Designing a minibinder against a Pseudoalteromonas tyrosine phosphatase domain protein

The binder covers a surface of helices and loops on the target, a tyrosine specific protein phosphatases domain-containing protein from Pseudoalteromonas. Acidic side chains lie there beside a glycine-containing loop, facing the first two helices of the 92-residue binder. All structures are models, and all effects on binding are predicted from them rather than measured.

Target: MTTHPFCKLETGKGATFVVTPCPGTQGVALFSSIKQLKEQGVSAVLTIMSDQELIQSGACDLEAVCESTQVKWLQLSVPSGSSLDDEFQSIVQNQIPNIMAAISGGKVIAIHSKGGSGRTRFVIGLLLVELGMSKEEAGMLVKSVSGPSSHLSY

Starting binder: MRRIRRLLRKAQQVDAYLREKGPEILRQGDEAAIEAVRRSLASLEDNLAFLRDEARRSGRGDDGDARDPEFIRLAERTLRVFRRIRRWLRQR

Predicted starting complex, target first:
């Protein structure tokens, strides 16, 4: 009945990104949200949220739900309420190798933050460059998922 | 025991969050925050029920079955934390 919203971003570099709001926050229960994403081919979820932000979103069990549905779970645990400051960027850069390993082989990865999301766009941009896209091309593709009239952080 | 310890840790995180932010949430009547706590608790409760059922059936986790004293102790601690969170939810 109710579906968890998402936007597919075909990278042209073998990976597909599914840009989505935090599972469990859009009127679809946490388990059903992950199952629906898996039906779209998602094999991994990248969560750009602290543990406290997961509690605040009602999604603290996300790791276990991903595990029970054979979806790999990756967390970029950033300070609660963090901006795109140097600390956030350092955390992301340190985890890039782990993320790239998780998406190797043409996998489909869902990427989300708490919402409203400079975080999600920033991380997507970095991953696109790591996949071999120019910064200019990555920037244009990232803009396609964050249009000014969108209510969701596609 | 990795999964039951993780579950206890998650329950304790919610409990600690409520100790810190719970009074403000109730004072403000923040229904979204209350519903988020309710959803988190329900998911954790389902997870514990799953782990207890799996441990009862035996398998690769025979050393973690339902009669393992450590598993029993961790499950009972987790249930006590759940009761504290449930009690908080009833205060409204």
């Amino acid at each position: 009945m109710t579906t968890h919203p998402f936007c597919k971003l075909e990278t042209g570099k073998g990976a597909t990104f599914v840009v989505t709001p935090c599972p469990g926050t859009q009127g679809v229960a946490l388990f059903s949200s992950i199952k629906q994403l898996k039906e779209q081919g998602v094999s991994a979820v990248l969560t750009i949220m602290s543990d406290q932000e997961l509690i605040q979103s009602g999604a603290c069990d996300l790791e276990a739900v991903c595990e029970s549905t054979q979806v790999k779970w990756l967390q970029l645990s950033v300070p609660s309420g963090s901006s795109l400051d140097d600390e956030f960027q350092s955390i992301v850069q340190n985890q890039i190798p782990n993320i790239m390993a998780a998406i190797s082989g043409g996998k489909v990865i869902a990427i989300h933050s708490k919402g409203g999301s400079g975080r999600t766009r920033f991380v997507i941009g970095l991953l696109l460059v790591e996949l071999g896209m120019s910064k200019e091309e990555a920037g244009m593709l990232v803009k396609s998922v964050s249009g000014p009239s969108s209510h969701l952080s596609y | 025991m990795r999964r039951i310890r993780r579950l206890l840790r998650k329950a304790q995180q919610v409990d600690a969050y409520l100790r810190e932010k719970g009074p403000e949430i109730l004072r403000q009547g923040d229904e979204a925050a209350i519903e988020a706590v309710r959803r988190s608790l329900a998911s954790l409760e389902d997870n514990l029920a799953f782990l207890r059922d799996e441990a009862r059936r035996s398998g690769r986790g025979d050393d973690g079955d339902a009669r393992d004293p450590e598993f029993i102790r961790l499950a009972e601690r987790t249930l006590r934390v759940f009761r504290r969170i449930r009690r908080w939810l009833r205060q409204r």

Each step tests one binder mutation against the working design, the best so far.

Problem 1. Ala36, on binder helix 2, only grazes target residues Ile55 to Gly58. What does isoleucine in its place do?

Solution. The prediction is essentially unchanged. Ile36 packs on target Gln56 and binder Arg2 and Arg3 gain contacts, but binder Tyr17, Leu44 and Asn47 lose some, perhaps cancelling the benefit.

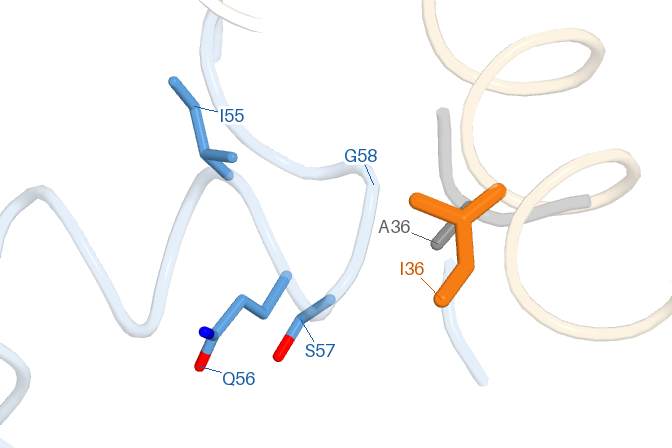
Isoleucine (orange) in place of Ala36 (gray), with target Ile55 to Gly58 (blue). In every panel, a dashed line is a polar contact in that particular model; the text follows the consensus of the predictions, so the two can differ.

Problem 2. What about leucine in place of the same lightly touching Ala36?

Solution. A large loss is predicted. The binder cannot be placed reliably, so contacts cannot explain why leucine fares so differently from isoleucine.

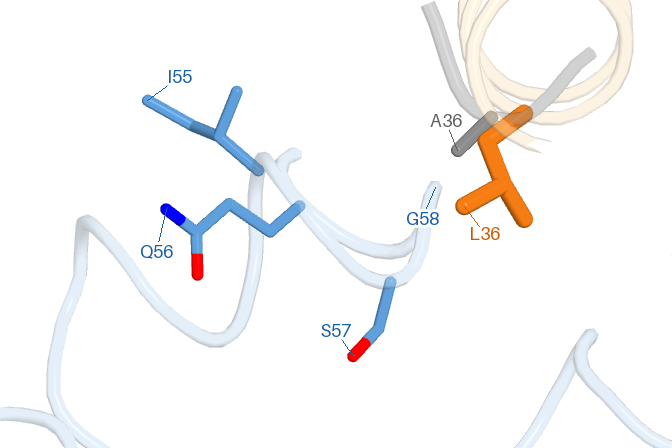
Leucine in place of Ala36, with target Ile55 to Gly58.

Problem 3. Ser40, on binder helix 2, rests against target Gly58. How does glutamine fare there?

Solution. It is computed to be unfavorable. Gln40 packs on target Gly58 and Cys60 and hydrogen-bonds to the backbone of Ala59 and Cys60. Its long side chain may fit this close space at a cost that outweighs those bonds.

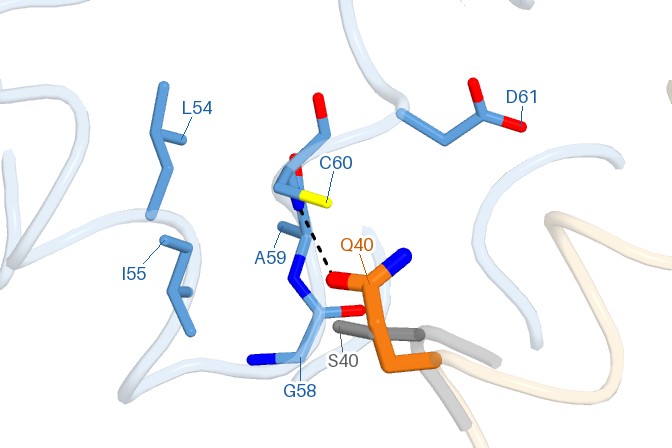
Glutamine in place of Ser40, with target Gly58, Ala59 and Cys60.

Problem 4. Arg6, on binder helix 1, packs on target Glu63 and Ala64 and forms salt bridges with Glu63 and Glu67. What follows from proline in its place?

Solution. The computed effect is neutral. Pro6 merely brushes Ala64, and binder Tyr17 and Leu44 lose some packing. Binder Arg3, however, now engages target Glu67 and Ser68, which may compensate.

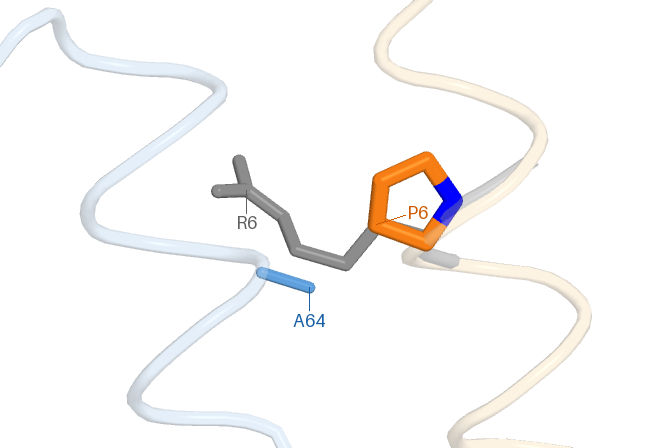
Proline in place of Arg6 near target Ala64, with the old binder laid onto the new pose.

Problem 5. Gln13, on binder helix 1, hardly reaches target Asp51 and Ile55. Does leucine in its place matter?

Solution. Predicted binding holds level. Leu13 packs on Asp51, and binder Ala36 on target Gln56, but a nonpolar side chain probably earns little against a carboxylate.

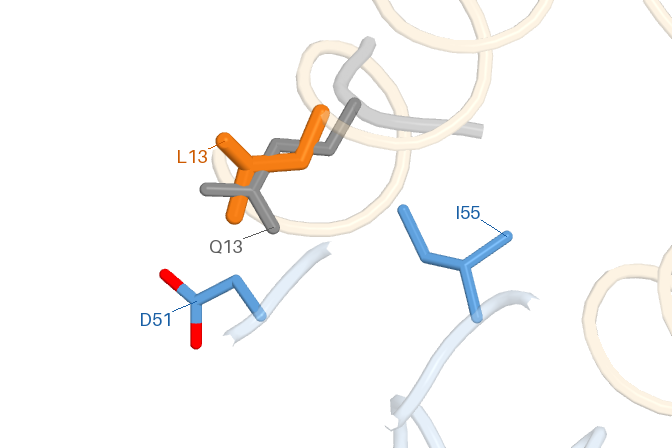
Leucine in place of Gln13, with target Asp51 and Ile55.

Problem 6. Arg39, on binder helix 2, skims target Gly24 and Gly58. What does glutamine do there?

Solution. No real change is predicted. Gln39 skims the same glycines and Ser57, while binder Ala36 packs on target Gln56. One marginal contact seems to replace another.

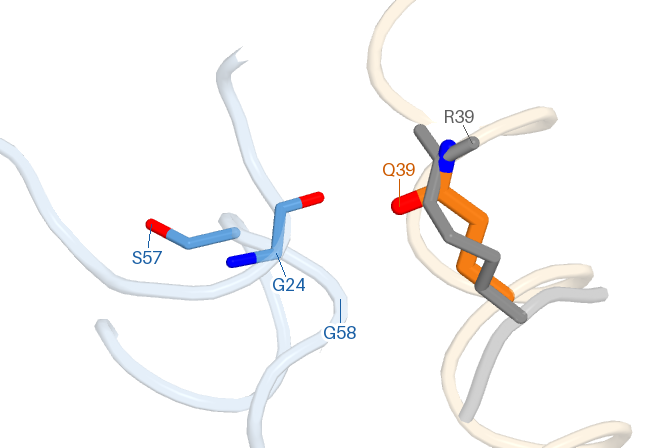
Glutamine in place of Arg39, with target Gly24, Ser57 and Gly58.

Problem 7. Binder Gln13 still lies loosely by target Asp51 and Ile55. How does arginine in its place compare?

Solution. This is a predicted loss. Arg13 forms a salt bridge with Asp51, and binder Ala36 packs on target Ser57, so the contacts do not explain it. All mutations so far are set aside.

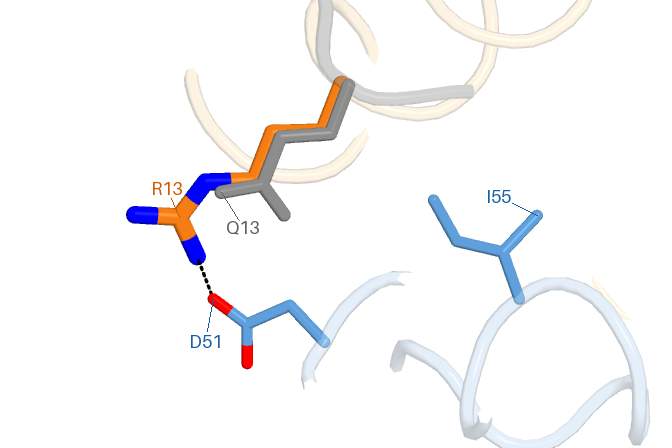
Arginine in place of Gln13, with target Asp51 and Ile55.

Problem 8. Asn47, on binder helix 2, hydrogen-bonds to target Asp61. What happens with threonine in its place?

Solution. The mutation is computed to be favorable, and Thr47 enters the working design. The bond to Asp61 persists, so the contacts show no clear cause. A less flexible donor may make it at lower cost.

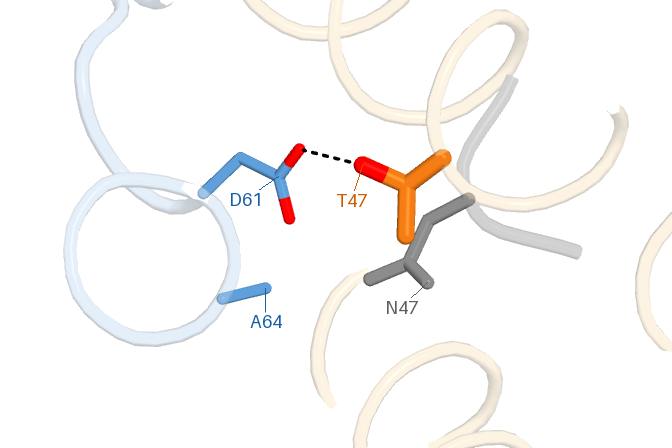
Threonine in place of Asn47, with target Asp61 and Ala64.

Problem 9. In the working design, Ser43 on helix 2 packs on and hydrogen-bonds to target Asp61. What does alanine do there?

Solution. A loss is predicted. Ala43 scarcely meets Asp61, and binder Arg39 loses its bond to the target's Gly24 backbone, although binder Lys10 pairs with target Glu63. The missing hydroxyl is the likely cause.

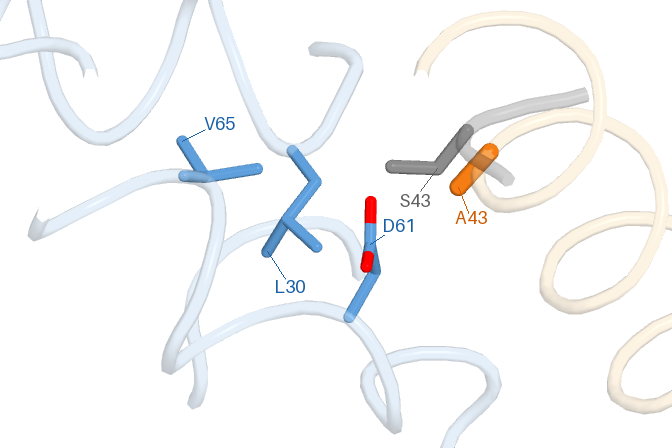
Alanine in place of Ser43, with target Leu30, Asp61 and Val65.

Problem 10. Leu44, on binder helix 2, lies against target Cys60 and Asp61. How does isoleucine in its place fare?

Solution. It brings a large predicted loss. Ile44 keeps Asp61 but loses Cys60, and a salt bridge from binder Lys10 to target Glu63 does not make up for it. Branching nearer the backbone probably spoils the fit.

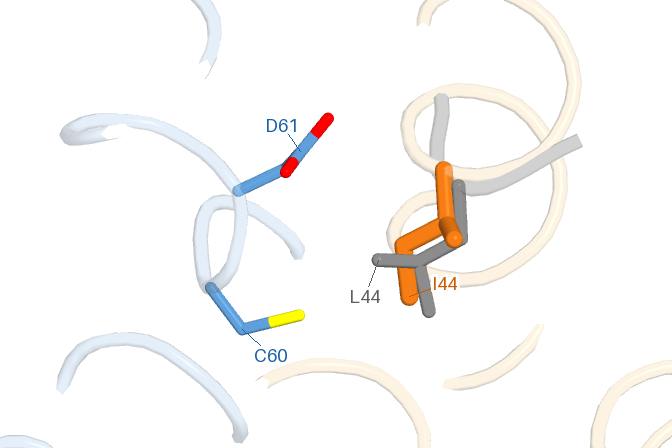
Isoleucine in place of Leu44, with target Cys60 and Asp61.

Problem 11. And valine in place of Leu44, against the same Cys60 and Asp61?

Solution. Valine is computed to be strongly unfavorable. It packs only on Asp61, apparently too short for Cys60. Binder Val14 now meets Cys60 and Lys10 pairs with target Glu63, without rescuing the design.

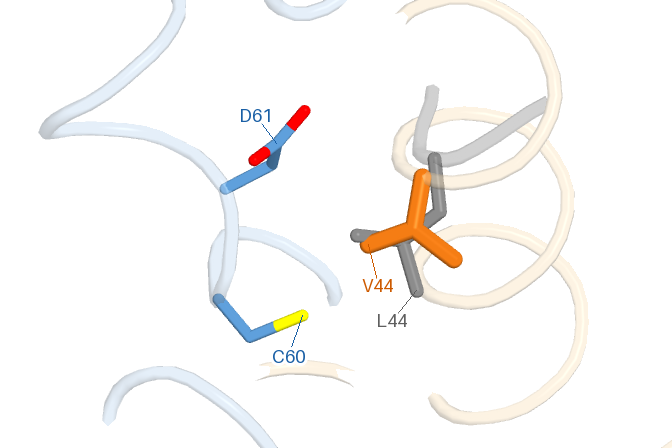
Valine in place of Leu44, with target Cys60 and Asp61.

Problem 12. Binder Arg6 still packs on target Glu63 and Ala64 and bridges to Glu63 and Glu67. What does glutamate in its place do?

Solution. The predicted loss is large. The salt bridges vanish and Glu6 sits near Glu67, probably adding repulsion between like charges.

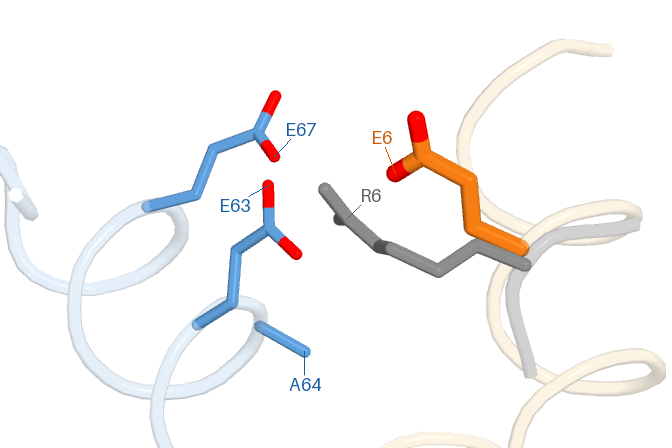
Glutamate in place of Arg6, with target Glu63, Ala64 and Glu67.

Problem 13. What if alanine takes the place of Arg6 beside those target glutamates?

Solution. Again a large loss is predicted. Ala6 makes no lasting target contact, suggesting that losing arginine's interactions is costly even without repulsion. Unlike with proline, tested on the starting binder, Arg3 gains nothing to compensate.

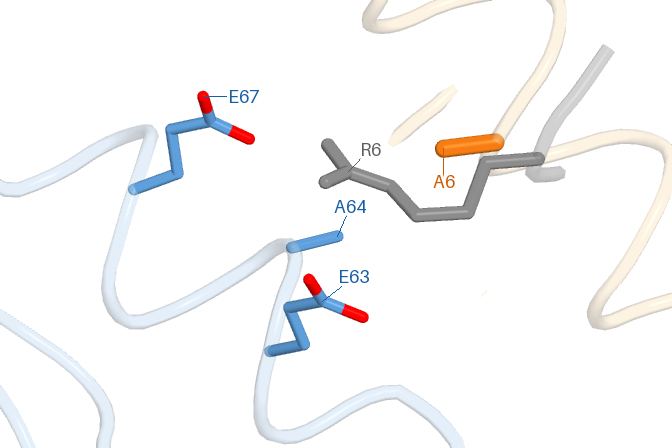
Alanine in place of Arg6, with target Glu63, Ala64 and Glu67.

Problem 14. How does threonine fare in place of binder Leu44, which packs on target Cys60 and Asp61?

Solution. It is computed to be unfavorable. Like isoleucine and valine, it branches near the backbone and misses Cys60, keeping only Asp61. The contacts leave its milder penalty unexplained.

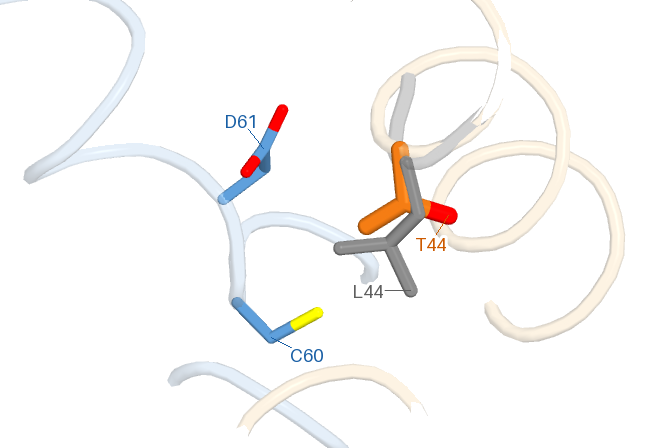
Threonine in place of Leu44, with target Cys60 and Asp61.

Problem 15. What does lysine do in place of binder Ser43, the hydrogen-bond partner of target Asp61?

Solution. The result is a large predicted loss, with no trustworthy binding geometry to inspect. Lysine's charge complements aspartate, but its length may not fit where serine sits.

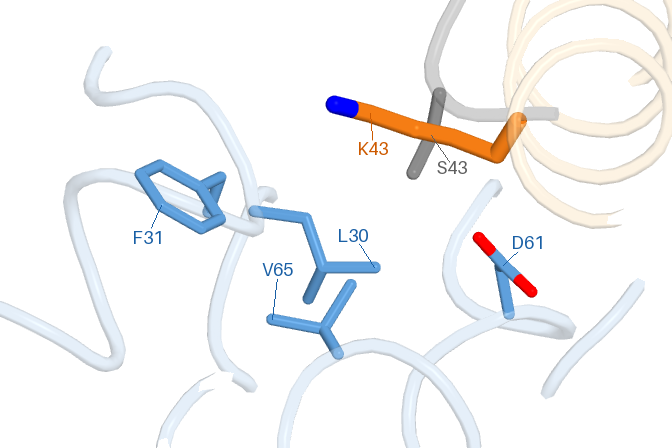
Lysine in place of Ser43, with target Leu30, Phe31, Asp61 and Val65.

Problem 16. What about glutamine in place of binder Arg6, the salt-bridge partner of target Glu63 and Glu67?

Solution. This is computed to be strongly unfavorable. Gln6 packs on and hydrogen-bonds to Glu63, and binder Lys10 pairs with that glutamate too, but Gln6 misses Glu67. A neutral amide seems a poor substitute for arginine's charge and reach.

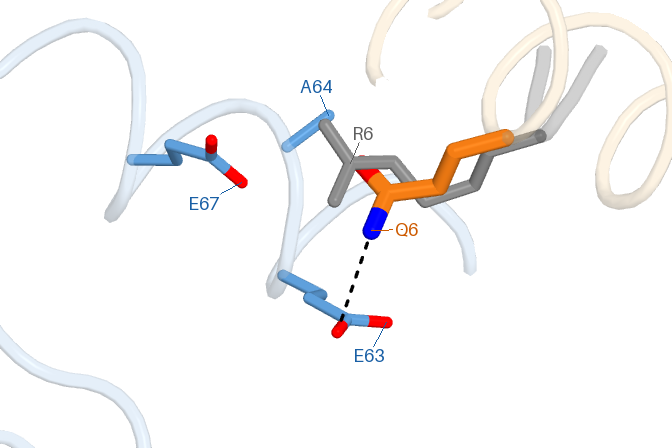
Glutamine in place of Arg6, with target Glu63, Ala64 and Glu67.

Problem 17. In the working design, Ser40 packs on target Gly58 and hydrogen-bonds to its backbone. What does asparagine in its place do?

Solution. It gives a predicted gain and is kept. Asn40 hydrogen-bonds to the target backbone at Ile55, Ala59 and Cys60 and packs on Gly58 and Cys60, while binder Arg39 settles on Gly58. One carbon shorter than glutamine, asparagine probably fits its amide to the loop more comfortably.

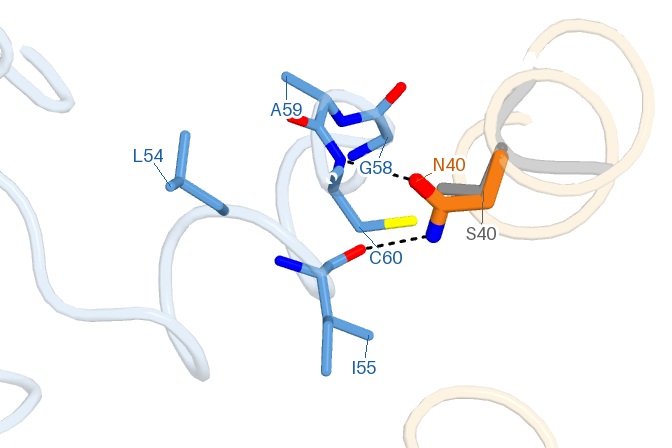
Asparagine in place of Ser40, with target Ile55, Gly58, Ala59 and Cys60.

The best design overall carries Thr47 and Asn40. It shows a large predicted gain over the start, with a confidently modelled interface.

Final binder: MRRIRRLLRKAQQVDAYLREKGPEILRQGDEAAIEAVRRNLASLEDTLAFLRDEARRSGRGDDGDARDPEFIRLAERTLRVFRRIRRWLRQR

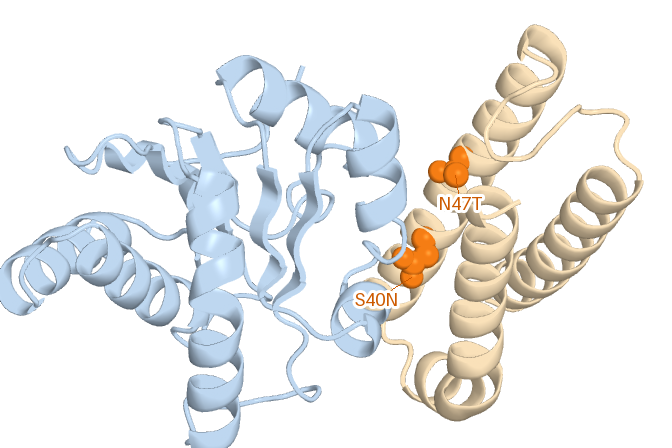
The final complex, target pale blue and binder pale orange, with the changed side chains as orange spheres.

The predictions favor a binder whose second helix fits closely around target Gly58 to Asp61: asparagine at 40 for the loop backbone, leucine at 44 against Cys60, and small hydroxyl side chains, Ser43 and Thr47, for Asp61. On the first helix they favor arginine at 6 for target Glu63 and Glu67. Binder Arg2, Arg3, Tyr17 and Arg39 supply further modelled contacts, though glutamine at 39 was neutral when tested.

They disfavor glutamate, alanine or glutamine at 6, arginine at 13, leucine at 36, glutamine at 40, alanine or lysine at 43, and side chains branched near the backbone at 44. An added hydrogen bond or salt bridge does not by itself ensure a predicted gain.